# Shaping a minibinder against the ClpS adapter from Kocuria

An aspartate stands out in the site studied here, an acidic side chain at the head of a loop that continues through proline, valine, asparagine and leucine into a helix. It belongs to the target, the ATP-dependent Clp protease adapter protein ClpS from Kocuria. All structures were computed rather than measured, as was every verdict on whether a substitution strengthened binding, weakened it or left it alone.

Target sequence: MSTSAAPAPVLAPGVLVSAAPAESPTVAREDQAATAMNVPWNVVVWDDPVNLMSYVVYVFRAHFGYSDAKARTLMLEVHHSGRSIVFTGSLEEAEAHVSSLHGYGLWATYEKAGEN

Starting binder, 69 residues: RSRREEYEKELKETLRMMIKLRKKSKARFFNDDDDDDDDDDFDEDDEELWFMLKRRYNELRRKLRELAA

The binder had two helices joined by an acidic loop. On the first, Leu15, Met18 and Ile19 lay against the target's Pro49 and Val50. The binder's Arg22 formed a salt bridge with target Asp47 and hydrogen bonds to the backbone of target Asp48 and Asn51, while Lys26, Phe29 and Phe30 covered a helical patch around target Met53. From the second helix, Trp50, Phe51 and Lys54 reached the target's loop, Tyr55 and Tyr104.

Each candidate was compared with the parent sequence, meaning the best design up to that point. Substitutions always refer to the binder.

## K26I and F29Y

The first candidate combined K26I with F29Y and ranked higher than the starting design. Ile26 touched target Met53 and His79, as the lysine had, but with a compact, uncharged side chain that plausibly suited these partners better. Tyr29 kept the phenylalanine's contact with target Met75 and exchanged Val57 and Arg72 for Met53 and Leu76. The neighbouring Phe30 also reached target His80.

Better nonpolar packing is a reasonable explanation, although the two contributions could not be separated. Both substitutions were carried forward.

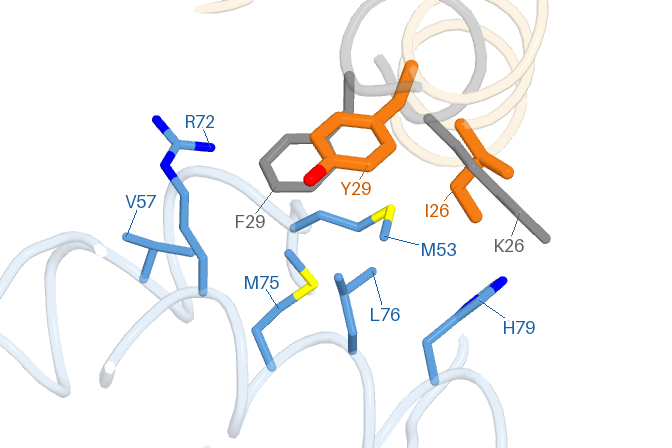
F29Y and K26I near target Met53, Met75, Leu76 and His79, with old side chains in gray, new ones in orange and target residues in blue. Throughout, dashed lines are the polar contacts of just the one model drawn; the text counts only contacts that most of the models share.

## Y29F and E47Q

With Y29F and E47Q, the modelled interface deteriorated severely, and the binder could no longer be placed reliably. In the parent sequence, Tyr29 had rested on target Met53, Met75 and Leu76, whereas Glu47 only grazed target Leu52 and Ser54. Losing a hydroxyl and a peripheral charge seems too little to explain this, especially as the starting design had docked with Phe29. Neither substitution was kept.

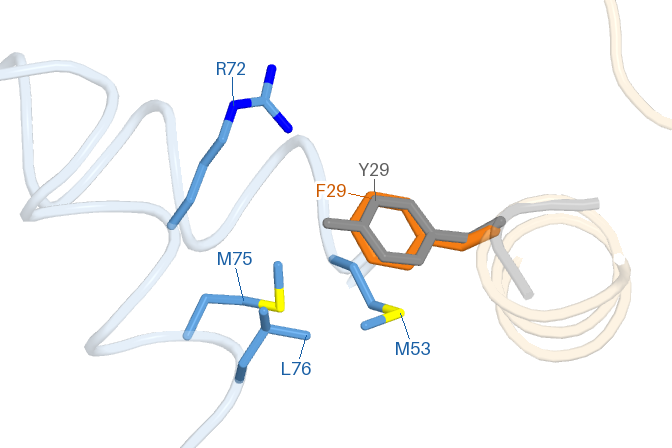
Y29F, with the variant laid onto the earlier design's pose, beside target Met53, Arg72, Met75 and Leu76.

## R22I and Y29F

Pairing R22I with Y29F gave a candidate that ranked far lower, with no dependable docking geometry. Isoleucine could supply neither the arginine's salt bridge to target Asp47 nor its hydrogen bonds to the target backbone, which made it a natural suspect. Yet Y29F had also appeared in the previous collapse, so the blame could not be assigned to position 22 alone. The parent sequence stood.

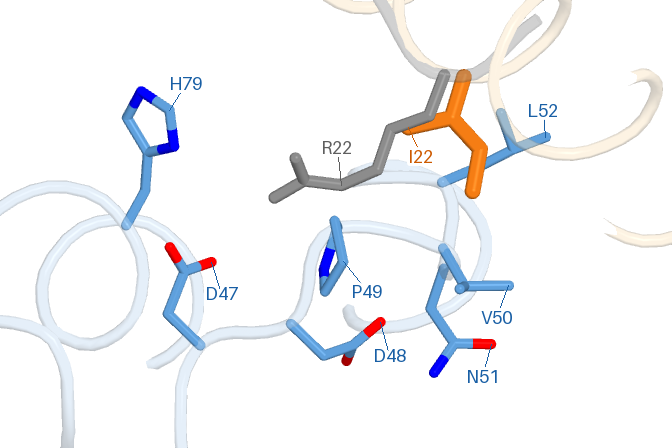
R22I, with the variant laid onto the earlier design's pose, beside the target loop from Asp47 to Leu52.

## M18L, R22K and S25E

The modelled interface improved with M18L, R22K and S25E. Leu18 took over the methionine's contact with target Val50. Lys22 no longer reached target Leu52 but preserved the arginine's salt bridge and backbone hydrogen bonds. The binder's Lys54 gained a hydrogen bond to target Asn51 and left Tyr55, while Ile19 lost a contact with target Val50.

The most visible gain was at position 25. Serine had scarcely reached target Leu52 and Met53, but the longer glutamate lay against both and hydrogen-bonded to the backbone of Met53 and Ser54 and to the Ser54 side chain. Those residues begin a target helix, where exposed amides commonly welcome a carboxylate, so helix capping may have contributed. All three substitutions entered the parent sequence.

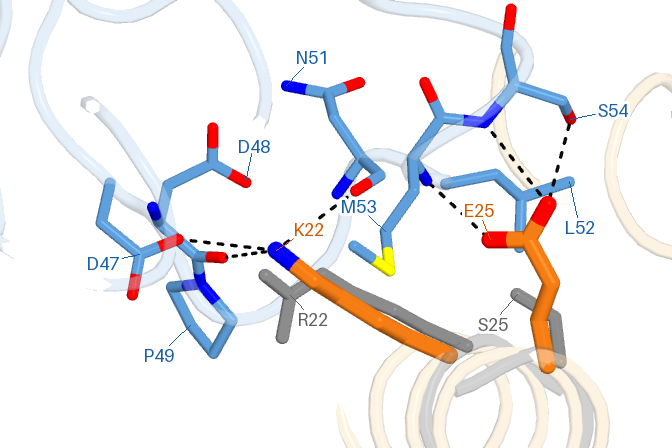
R22K and S25E with target Asp47, Asp48, Asn51, Met53 and Ser54.

## D34E and F51K

D34E and F51K left the ranking essentially unchanged. Position 34, in the binder's loop, had no persistent target contact with either acid. Lys51 gave up the phenylalanine's packing against target Tyr55, while target Val50 gained a contact with the binder's Tyr57 and lost one with Lys22. The ring at position 51 thus appeared dispensable here, but the pair was not adopted.

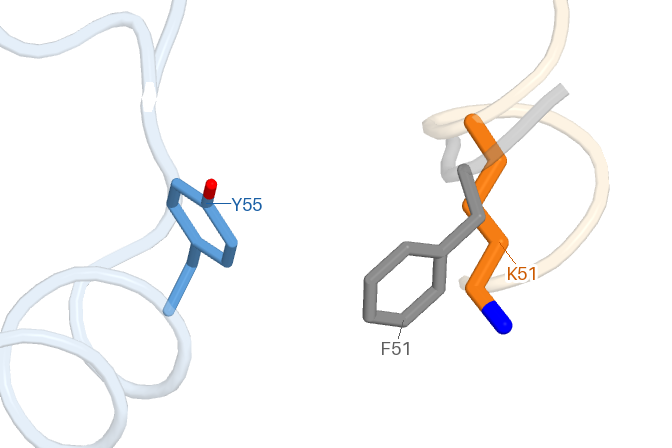
F51K beside target Tyr55.

## K22L, E25D and F51M

The candidate carrying K22L, E25D and F51M ranked far lower and yielded no trustworthy pose. Leucine removed the charge that had paired with target Asp47, and aspartate shortened the carboxylate's reach toward target Met53 and Ser54. Since position 51 had just tolerated lysine, the two changes on the first helix were the likelier causes. All three were discarded.

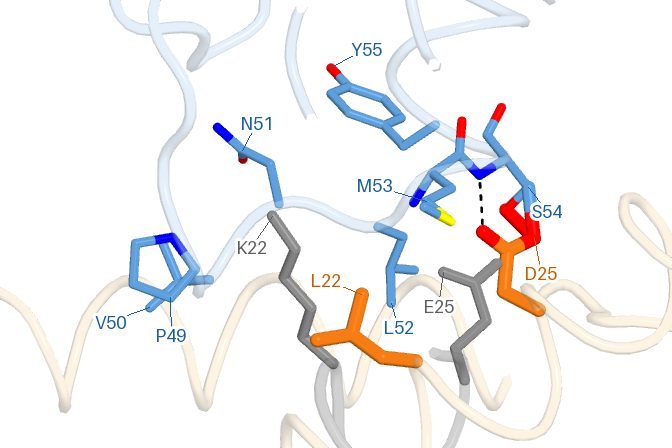
K22L and E25D beside the target segment from Pro49 to Tyr55.

## L21M, Y29Q and K54T

A steep deterioration of the modelled interface followed L21M, Y29Q and K54T, leaving the binder's placement uncertain. Leu21 had only brushed target Leu52. Glutamine, however, removed the ring that covered target Met53, Met75 and Leu76, and threonine was probably too short to reproduce the lysine's hydrogen bond to target Asn51. Either loss could have mattered, and the parent sequence was retained.

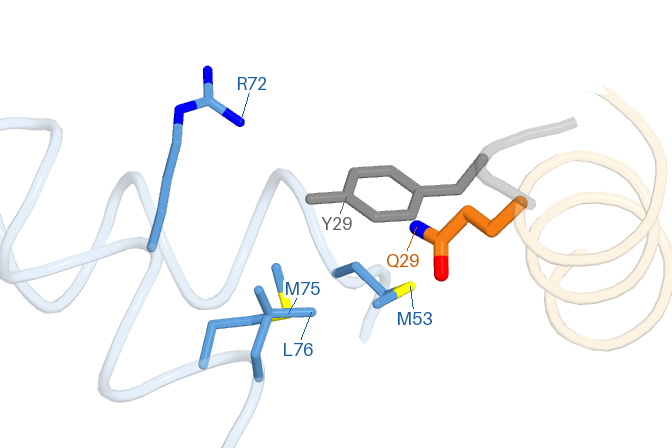
Y29Q, with the variant laid onto the earlier design's pose, near target Met53, Arg72, Met75 and Leu76.

## I19K, D45A and K54H

I19K, D45A and K54H together ranked higher. Lys19 lay against target Pro49 as the isoleucine had. His54 maintained the hydrogen bond to target Asn51 and added contact with target Tyr55, a double role that suits a polar aromatic ring. Position 45 stayed clear of the target, though alanine may have favored the binder's second helix more than aspartate did. The three were carried forward as a group.

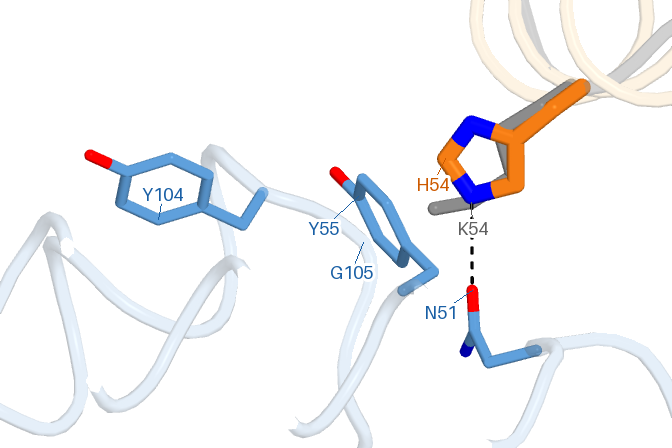
K54H, with the old binder laid onto the new pose, among target Asn51, Tyr55, Tyr104 and Gly105.

## K19N and N58F

K19N and N58F improved the modelled interface. Asn19 replaced the lysine's packing against target Pro49 with a hydrogen bond to that residue's backbone. Asn58 had made no lasting contact, whereas Phe58 settled against target Gly105, where the absence of a side chain can leave room for a flat ring. The binder's Leu15 also picked up target Pro49, and Lys22 lost target Val50. Either new interaction could have helped, and this candidate became the parent sequence.

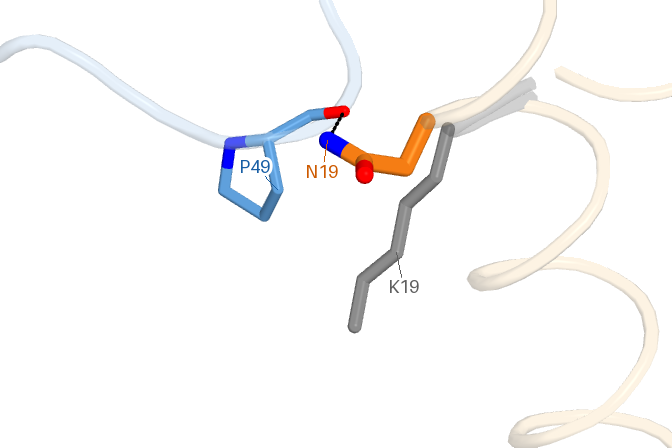
K19N beside target Pro49.

## R28A, H54F and F58H

The ranking held steady with R28A, H54F and F58H. Position 28 did not engage the target before or after. Phe54 stayed against target Tyr55 but could not hydrogen-bond to Asn51, His58 only skimmed target Gly105, and Lys22 regained target Val50. The histidine's hydrogen bond at position 54 therefore did not seem essential in this combination. The parent sequence remained in place.

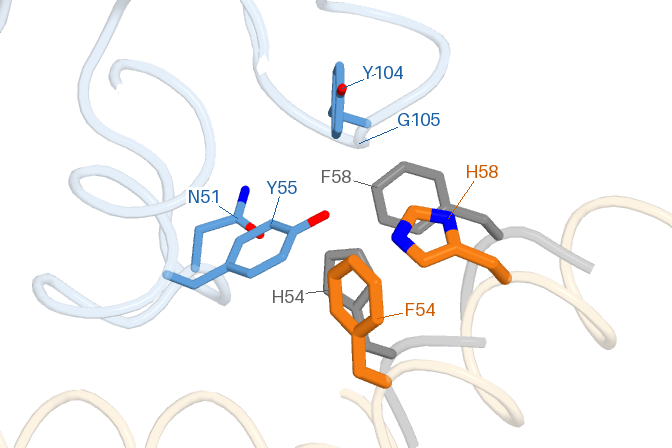
H54F and F58H near target Asn51, Tyr55, Tyr104 and Gly105.

## N19I, D36E and F58H

A candidate with N19I, D36E and F58H ranked about level with the parent sequence. Ile19 traded the backbone hydrogen bond for packing against target Pro49, which Leu15 ceased to touch, and Lys22 again reached target Val50. His58 lay on target Gly105 much as phenylalanine had, and loop position 36 remained out of contact. Positions 19 and 58 seemed to accept more than one chemistry, and nothing was carried forward.

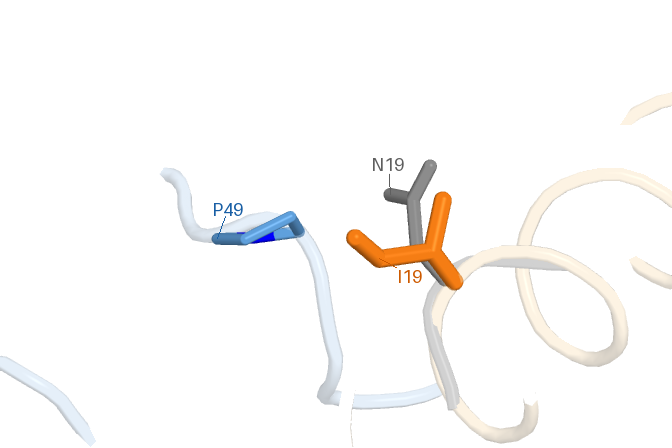
N19I beside target Pro49.

## K23E and D37R

K23E and D37R made no appreciable difference to the ranking. Both reversed a charge, one on the first helix and one in the loop, but neither position had a stable target contact in either form. That probably explained the indifference, and the pair was set aside.

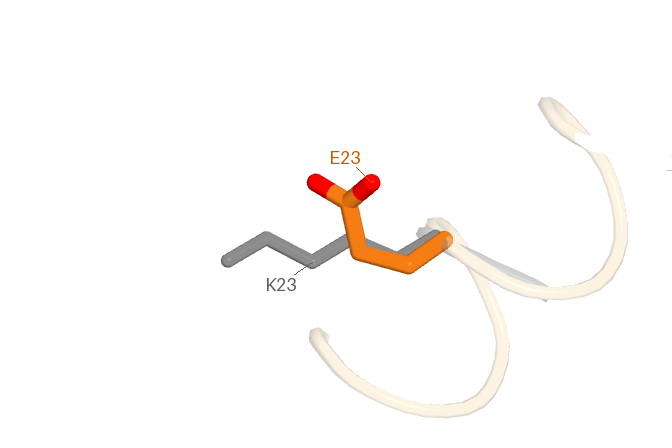
K23E, with no target residue close enough to be drawn.

## L15I and E25Q

The modelled interface deteriorated with L15I and E25Q. Ile15 lost the leucine's contact with target Pro49 and made only glancing contact with Val50. Gln25 retained the glutamate's hydrogen bonds and its contact with target Leu52, but no longer packed against Met53. A neutral amide may cap the target helix less effectively than a carboxylate, though poorer packing at position 15 could equally have been responsible. Both were dropped.

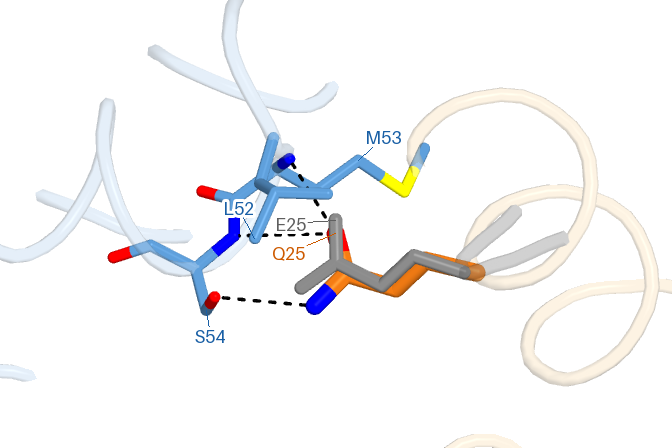
E25Q with target Leu52, Met53 and Ser54.

## D40G and E47F

D40G and E47F produced a ranking comparable to that of the parent sequence. Loop position 40 was uninvolved with either residue. Phe47 reached target Leu52, where the glutamate had no consistent contact, but the binder's Asn19 lost its hydrogen bond to target Pro49. The added hydrophobic contact brought no net predicted benefit, and the candidate was not retained.

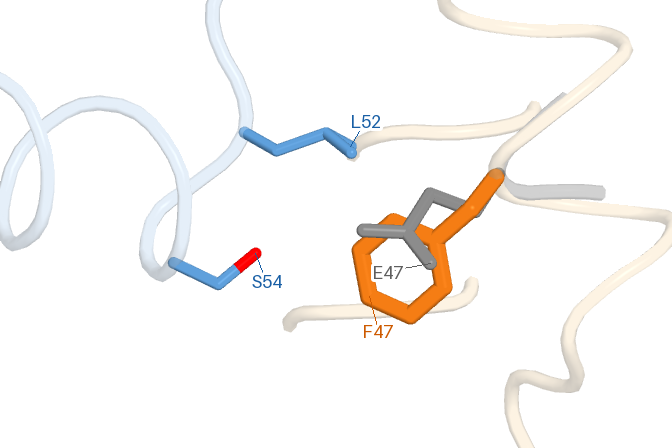
E47F near target Leu52 and Ser54.

## I26L, F30W and F51Y

With I26L, F30W and F51Y, the design ranked lower. Leu26 still touched target Met53 and His79, and Tyr51 still touched target Tyr55. Trp30, however, kept only target His79 and His80, losing the phenylalanine's contacts with Met53 and Leu76. The bulkier indole probably fitted this patch poorly, although it was not tested alone. The parent sequence was kept.

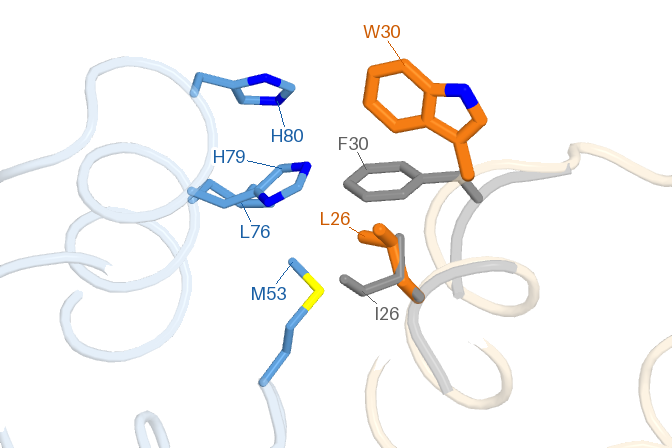
F30W and I26L against target Met53, Leu76, His79 and His80.

## L15M, L18F and F58W

L15M, L18F and F58W caused the modelled interface to deteriorate sharply. Met15 added target Val50 to its contact with Pro49, Phe18 remained on target Val50, and Trp58 remained on target Gly105. Elsewhere, Asn19 lost its hydrogen bond to target Pro49, and Lys22 lost its packing against target Asn51. The larger side chains may have nudged the binder off the loop, but these modest contact changes did not explain so large a fall. None was adopted.

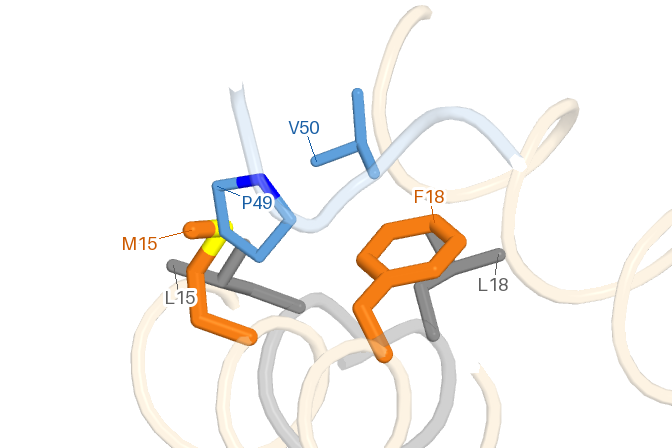
L15M and L18F beside target Pro49 and Val50.

## The resulting design

The best design was the candidate that introduced K19N and N58F. It ranked far higher than the start, and its interface was predicted with confidence. Relative to the starting binder, it carried M18L, I19N, R22K, S25E, K26I, F29Y, D45A, K54H and N58F.

Final sequence: RSRREEYEKELKETLRMLNKLKKKEIARYFNDDDDDDDDDDFDEADEELWFMLHRRYFELRRKLRELAA

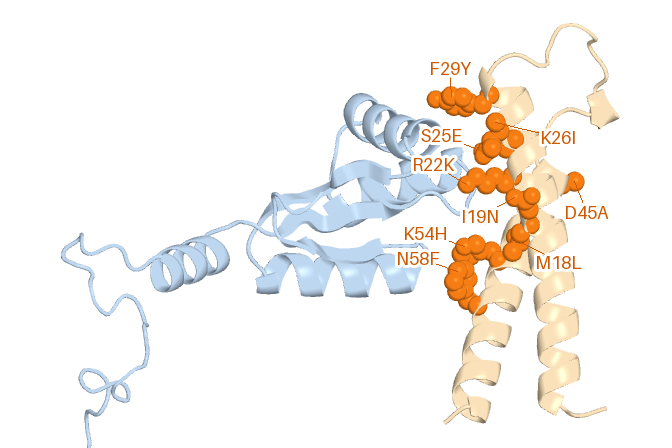
The whole final complex, with the target in pale blue, the binder in pale orange and side chains that differ from the start as orange spheres.

## What this target wants from a binder

The predictions favored two polar anchors on the binder's first helix. One was a long, positive side chain at position 22, lysine or arginine, meeting target Asp47 and the adjoining backbone. The other was glutamate at position 25, facing the start of the target helix at Met53 and Ser54. Beside them, Ile26, Tyr29 and Phe30 covered the patch formed by target Met53, Met75, Leu76, His79 and His80, while leucines at 15 and 18 met target Pro49 and Val50.

On the second helix, Trp50 lay against the target's loop and Tyr55 and hydrogen-bonded to the Val50 backbone, though it was never varied. Rings at binder positions 54 and 58 suited target Tyr55 and Gly105, with histidine or phenylalanine acceptable at each. Positions 19 and 51 were tolerant, and the substitutions tried in the acidic loop mattered little.

The predictions disfavored candidates with an aliphatic residue at 22, a shorter or neutral residue at 25, a replacement for Tyr29, tryptophan at 30, or extra bulk at 18 and 58. Each of these changes came with others, so they are best read as cautions rather than individually established penalties.